Substitutions in a nanobody designed against Blattabacterium ribosome-binding factor A

The target was ribosome-binding factor A from Blattabacterium, a member of a bacterial protein family that assists maturation of the small ribosomal subunit.

Target sequence: MGPKYKVVQFYNIIFPITSFLKIFFVFYLYSQKKSDEIMKDLIRNERLSSIFFIEIAEILNQEIFYSESKNKFLVTLIRICMSPDMNLIKGYVSIYPFLDKKTLEFIRFQSRFYRKLLSKRLRYRVKKIPKLDFYASV

The site had two parts. A helix presented the aromatic residues F106, F109 and F113 alongside the polar K102, E105 and Q110. Next to it, a stretch consisting largely of loop, from Q62 to F73, mixed charged and hydrophobic side chains.

Starting nanobody sequence: QVQLVESGGGLVRPGGSLRLSCAASGSLSRFYEVGWYRQAPGKQRELVARIIFDGDTKYADSVKGRFTISRDNAKNAVYLQMNSLKPEDTAVYYCNARRLYPSGKDYWGQGTQVTVSS

Predicted structure:
Amino acid sequence: MGPKYKVVQFYNIIFPITSFLKIFFVFYLYSQKKSDEIMKDLIRNERLSSIFFIEIAEILNQEIFYSESKNKFLVTLIRICMSPDMNLIKGYVSIYPFLDKKTLEFIRFQSRFYRKLLSKRLRYRVKKIPKLDFYASV
Amino acid sequence: QVQLVESGGGLVRPGGSLRLSCAASGSLSRFYEVGWYRQAPGKQRELVARIIFDGDTKYADSVKGRFTISRDNAKNAVYLQMNSLKPEDTAVYYCNARRLYPSGKDYWGQGTQVTVSS
């Protein structure tokens, strides 16, 4: 399903061609501008997602791994999904050597605390910090 | 760094009650487990009661039915209600907080003395 387009009202571009071709030309210009705007948004959102991924991964490492001793579990952030309105980030984690339910539940319980840390880390770098939630990676 | 400070210990007669409190200088909600241990003279430190982040509790057999642990994350405090105290409950009681992984150093308080005697 393609994007929705509106016919843009343009005044008399002088062509020795029919009104029909004027309409096609206006539609072509509109679709090119819309495509560029979509690409800019996608690039910006990809950059924001990369920033969020790096900082959330670092927070999890610092708050879960704090000892030089051998750890029983390794929690790794595999990917994130950010909603288009930036209200929610879903973090998908891998828990090695096996998925411990209490470990995942605790990470989810800490989501508001992790969001506070994320906000502190990204102060002056991003305008909005989404809510966080965490899921096991499949 | 989190500092744990116990209070509420003291001298009590057999059958009496005490309420121990553990105040934390930082957020206790960051810890997977918080609890109480005790150590009598000449004995090894033993678990009395612990509570994990979701509210699940575990008690030593010797205190089941007499002691109740509770946690108030908003107040950064852990409580141990000790009822029907016996002389064998005499010990130094320590507050403990553990992170998710058990391999690092736990956080311990300095302890509070509980003495049950006539």

Residues were numbered sequentially along each chain, not by an antibody scheme. In the starting model, CDR1 and CDR2 of the 118-residue nanobody lay mainly against the helix, while CDR3 reached the loop. All structures and changes in binding described here were computational predictions, not experimental observations. Each trial was made from, and compared with, the best design up to that point, called the incumbent.

Trial 1. The CDR3 substitutions Y101G and S103G were together predicted to improve binding. Y101 had rested against target I64, F65 and F73, whereas G101 only grazed F65. Position 103 traded a marginal contact with target N71 for equally light ones with F65 and S67. Since packing was lost, these contacts did not explain the gain, although glycine's backbone freedom may have let CDR3 settle more comfortably. Both substitutions were carried forward.

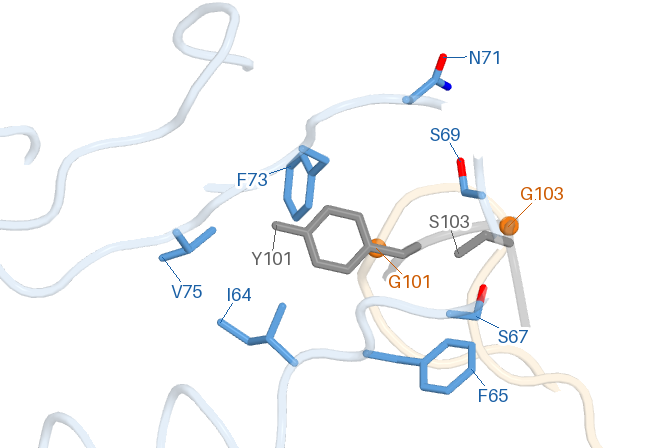
Y101G and S103G, with old side chains in gray and new ones in orange, near target residues in blue that include I64, F65, S67 and F73. Throughout, dashed lines are the polar contacts of just the one model drawn; a bond that most other predictions lack is treated as absent in the text.

Trial 2. With R30K in CDR1 and P102G in CDR3, the nanobody was predicted to bind much more weakly. In the incumbent, R30 lay against target F113, and P102 skimmed target F65 and N71. The variant could not be placed reliably, so its contacts were unknown. Lysine kept the charge but lacked the flat guanidinium group that suits an aromatic neighbor, and another glycine may have left CDR3 too mobile. Neither substitution was kept.

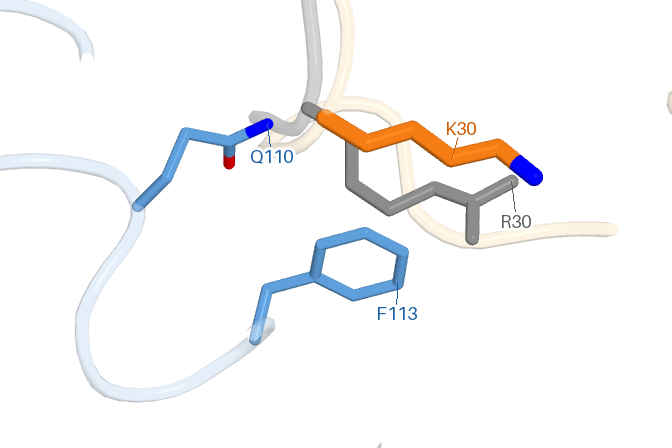
R30K beside target Q110 and F113.

Trial 3. Combining R30N in CDR1 with F53V in CDR2 was predicted to impair binding severely. No dependable binding mode emerged, and the incumbent stayed. Its F53 ring sat against target E105, F106 and F109, a surface that a small, branched valine could hardly cover. Asparagine likewise offered less reach than R30 toward target F113. Either loss could have loosened the hold on the helix.

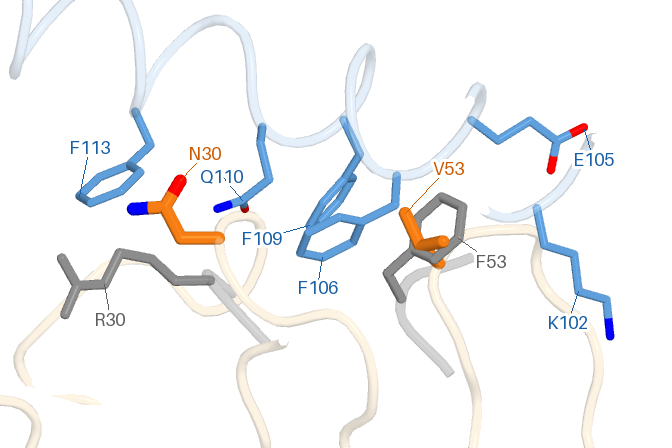
F53V and R30N with target E105, F106, F109 and F113.

Trial 4. The variant carrying F31M in CDR1 and G104I in CDR3 was expected to be a weaker binder and was set aside. Methionine, like the phenylalanine before it, made only glancing contact with target F106. G104 had brushed target F65 and S67, but I104 found no lasting partner. The isoleucine thus added hydrophobic bulk without evident return and may have restricted the backbone, though its effect could not be separated from that of F31M.

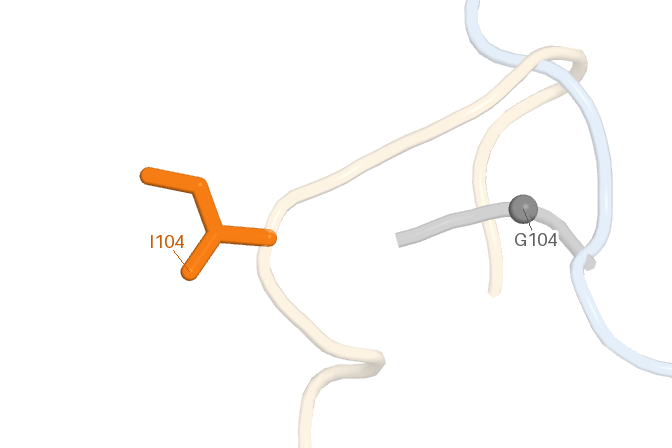
G104I, with the old binder superimposed on the new pose and no target residue near enough to draw.

Trial 5. F31L and G104H, at the same positions, were predicted to diminish binding. L31 remained at the fringe of target F106. H104 replaced the glycine's faint contacts by leaning on target F73 and hydrogen-bonding to its backbone. These apparently useful interactions did not account for the result. Possibly F31 or G104 helped to shape its own loop, and both were retained.

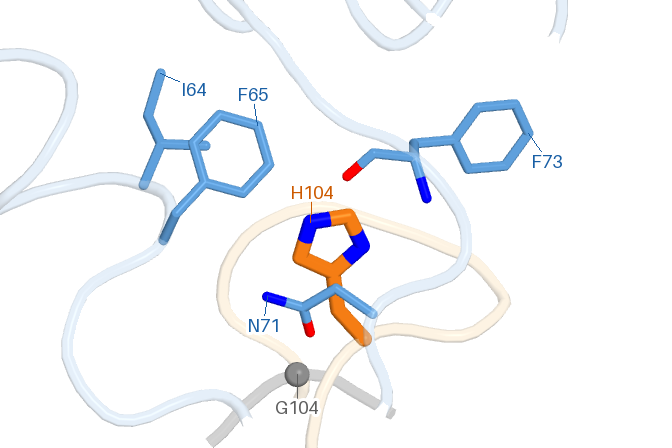
G104H among target I64, F65, N71 and F73.

Trial 6. Y32N in CDR1 and P102F in CDR3 gave a design expected to be a far weaker binder. It had no trustworthy placement on the target and was dropped. Y32 had lain against target K102 and F106, where a ring can meet both the lysine's hydrocarbon stem and the phenyl group. Asparagine probably could not fill that space, while phenylalanine at 102 put a large ring where proline had made only light contact.

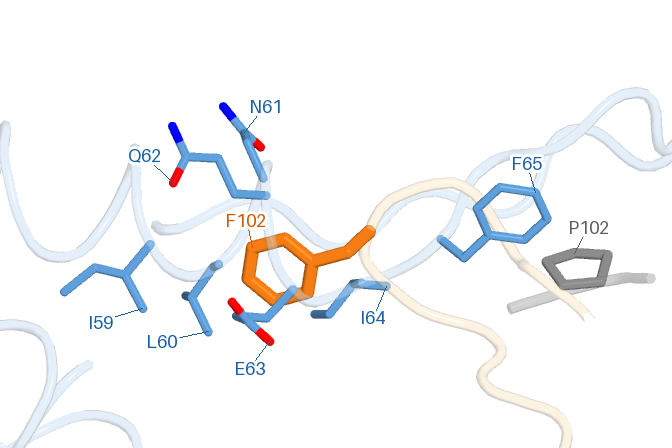
P102F, with the variant overlaid on the earlier design's pose, beside target residues I59 to F65.

Trial 7. F31M was paired with G101Y, which restored the original CDR3 tyrosine, and the result was predicted to bind more weakly. M31 again only grazed target F106. Y101 settled against target N71 and F73, where glycine had merely brushed F65. However, the nanobody shifted, separating its Y32 from target K102 and its L100 from target T103. The added loop contact may therefore have come at the expense of the helix. The incumbent was unchanged.

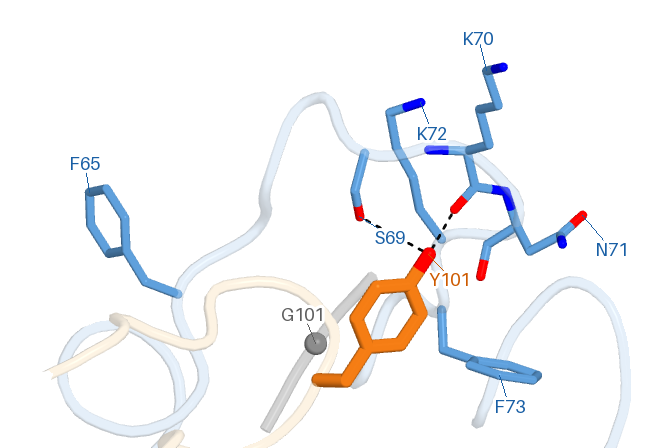
G101Y near target F65, N71, K72 and F73.

Trial 8. The CDR1 substitutions R30T and Y32H were predicted to diminish binding sharply. The variant yielded no credible complex and was discarded. Threonine was probably too short to reproduce the contact of R30 with target F113, and histidine offered a smaller, more polar ring than Y32 to target K102 and F106. With the other loops unaltered, the result suggested that at least one of these CDR1 residues was important.

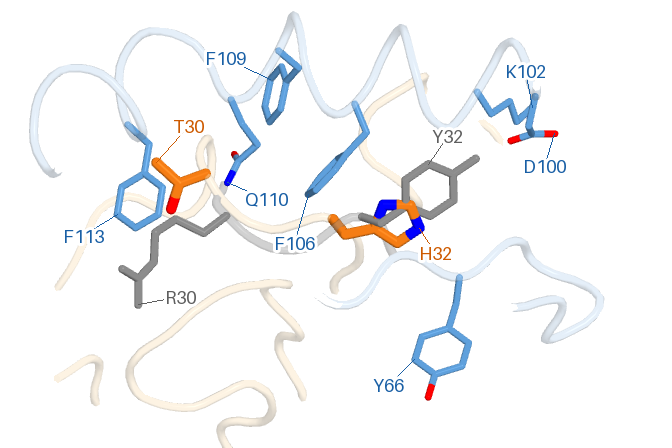
R30T and Y32H with target K102, F106, Q110 and F113.

Trial 9. I52F in CDR2 and P102S in CDR3 were predicted to boost binding. F52 lay against target K102 as isoleucine had, and the neighboring F53 now reached that lysine too. Where proline had only skimmed the target loop, S102 formed a main-chain hydrogen bond with the backbone of F65 and also bonded to the backbone of S67. Serine supplied an amide hydrogen and a hydroxyl that proline lacked, a plausible advantage beside exposed backbone, although neither substitution was tested alone. Both entered the incumbent.

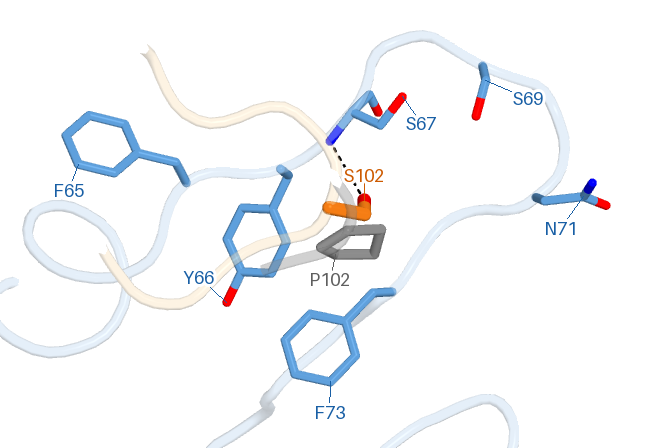
P102S alongside target F65, Y66, S67 and N71.

Trial 10. With F53W and D56E, both in CDR2, the design was expected to be a weaker binder. W53 still covered target E105, F106 and F109 but no longer met K102, which also lost contact with nanobody Y32. E56 preserved the aspartate's salt bridge to that lysine. Elsewhere, nanobody R99 gained a hydrogen bond to the backbone of target Q62, and nanobody D54 was no longer close to the like-charged target E105. A poorer fit of the bulkier indole or the longer acid may have outweighed these benefits. The pair was not adopted.

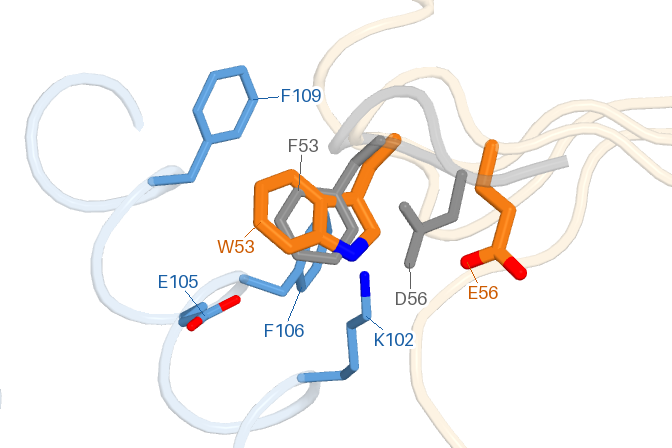
F53W and D56E with target K102, E105, F106 and F109.

Trial 11. F53G in CDR2, together with the CDR3 reversion G103S, was predicted to impair binding greatly. The variant's position on the target was unresolved, and the incumbent stood. Glycine removed the entire side chain that had spanned target K102, E105, F106 and F109, whereas G103 had been only marginally involved with target F65 and S67. Loss of the ring was thus the likelier cause.

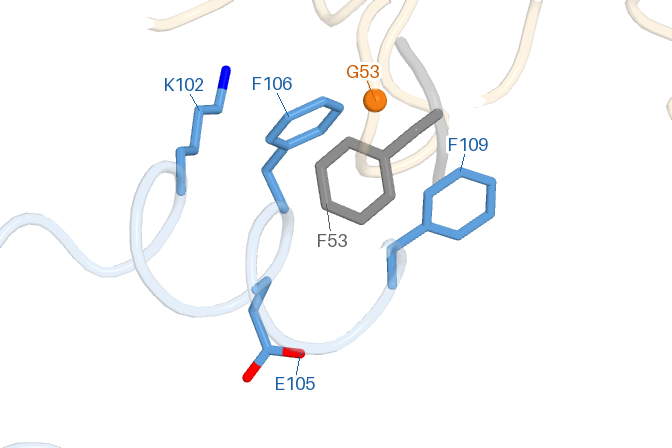
F53G facing target K102, E105, F106 and F109.

Trial 12. A design with G101Y and G103R in CDR3 was predicted to bind more weakly and was not pursued. Both glycines had touched the target only lightly. Y101 now nestled among target I64, Y66, F73 and T103, with a hydrogen bond to T103 and a backbone pairing with Y66, while R103 lay along target F65 and Y66. Nanobody L100, however, lost contact with target F73. The richer contacts did not explain the decline, which may have reflected crowding or reduced backbone freedom.

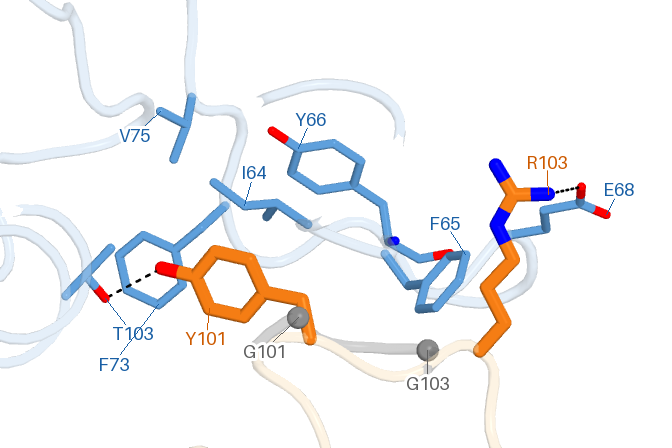
G101Y and G103R among target I64, F65, Y66, F73 and T103.

Trial 13. F53V in CDR2, this time with K105L in CDR3, was expected to make a much weaker binder. No reliable pose was found, and neither change was kept. Nanobody K105 had been at the edge of target F65, whereas F53 lay squarely on the helix. Valine at 53 had now accompanied a large predicted loss with two different partners, which implicated the missing ring without isolating it.

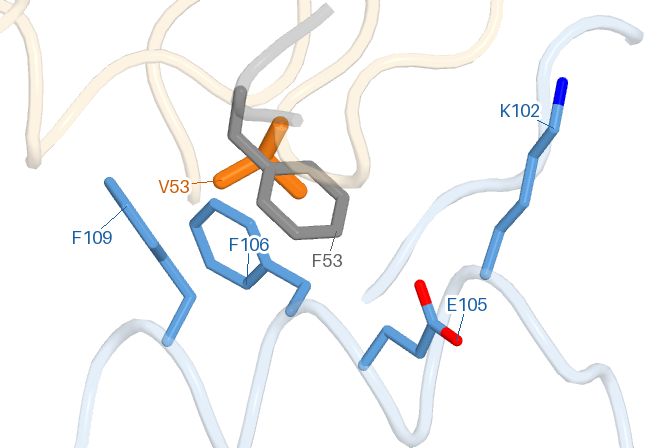
F53V beside target K102, E105, F106 and F109.

Trial 14. Y32F in CDR1 and F53H in CDR2 were predicted to diminish binding. F32 maintained the tyrosine's contacts with target K102 and F106, so these did not require the hydroxyl. H53 stayed against target E105, F106 and F109 and hydrogen-bonded to the F106 backbone, but lost K102. A ring at 53 seemed to preserve the binding mode, though the polar imidazole may have suited this largely hydrophobic patch less well. The incumbent was retained.

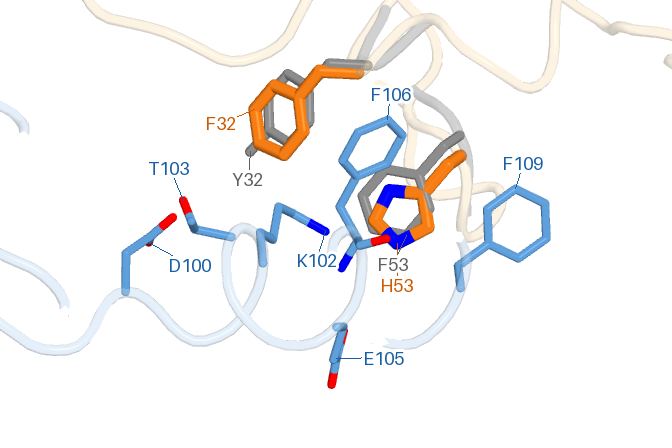
F53H and Y32F with target K102, E105, F106 and F109.

Trial 15. With F52L in CDR2 and L100P in CDR3, the nanobody was predicted to bind more tightly. L52 kept the contact with target K102, although F53 lost it. L100 had touched target I64, F73, T103 and F106 and paired with the F65 backbone, whereas P100 sat against E63 and F106 in a shifted pose. Nanobody R30 gained a hydrogen bond to target Q110, and nanobody R50 a salt bridge to target E68, while nanobody R98 came near the like-charged target K70. Proline may have stiffened CDR3 in a shape that favored the new polar pairings, but L52 could also have contributed. This variant became the incumbent.

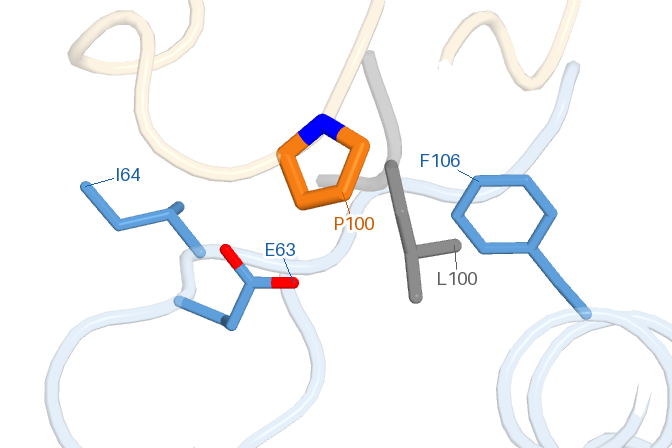
L100P near target E63, I64 and F106, with the old binder superimposed on the new pose.

Trial 16. F53Y in CDR2 and G104L in CDR3 were predicted to impair binding severely. Y53 kept the ring's contacts with target E105, F106 and F109 and added hydrogen bonds to the backbone of K102 and F106. The L104 backbone bonded to target Y66, where glycine had only brushed I64 and Y66. These contacts left so large a decline unexplained. The cost of burying a hydroxyl or of replacing a flexible glycine may have been responsible, and both substitutions were rejected.

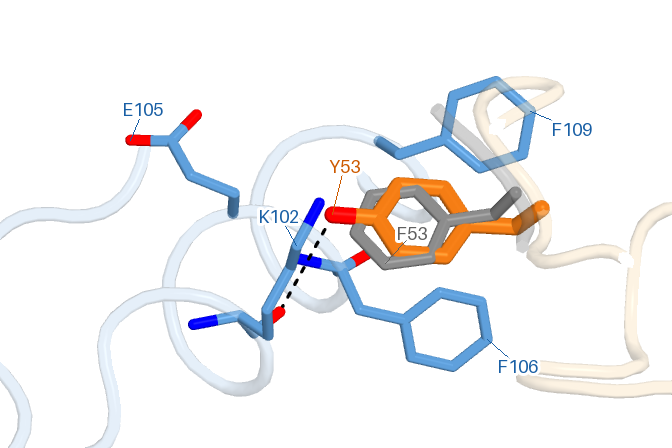
F53Y against target K102, E105, F106 and F109.

The best design overall came from trial 15. It differed from the start by I52L, L100P, Y101G, P102S and S103G and was predicted to bind far more tightly, with moderate confidence in the modelled interface.

Final nanobody sequence: QVQLVESGGGLVRPGGSLRLSCAASGSLSRFYEVGWYRQAPGKQRELVARILFDGDTKYADSVKGRFTISRDNAKNAVYLQMNSLKPEDTAVYYCNARRPGSGGKDYWGQGTQVTVSS

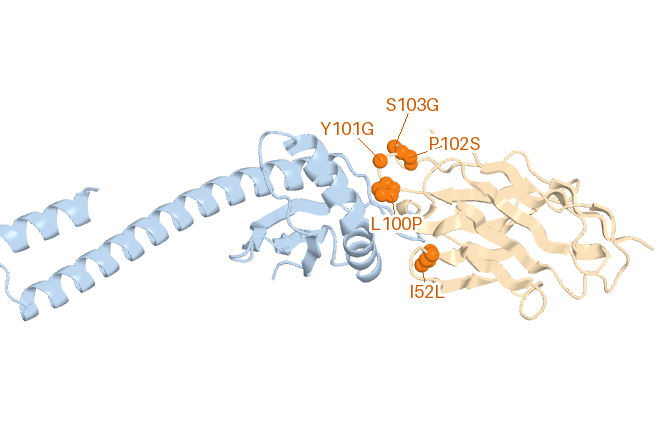
The final complex, with the target in pale blue, the nanobody in pale orange and the side chains that differ from the start as orange spheres.

Taken together, the predictions favored a binder that covered the target helix with flat side chains: phenylalanine at 53 against E105, F106 and F109, tyrosine at 32 against K102 and F106, and arginine at 30 against F113, within bonding reach of E63 and Q110. Nanobody S29 extended this surface to target F109 and Q110, and a hydrophobic residue at 52, finally leucine, met target K102. Complementary charges surrounded this core, pairing nanobody D54 and D56 with target K102, nanobody R50 with target E68, and nanobody D106 with target K70, although their individual value was not tested. In CDR3, the predictions favored compact residues: proline at 100 against target E63 and F106, serine at 102, and glycines at 101, 103 and 104.

The changes to avoid, as far as paired substitutions could show, were shortening R30, replacing F31, putting a smaller polar residue at 32, and adding bulk at 101, 103 or 104. Designs lacking a ring at 53 were strongly disfavored, and none with another ring there matched its incumbent. Extra hydrogen bonds or packing did not by themselves signal tighter predicted binding.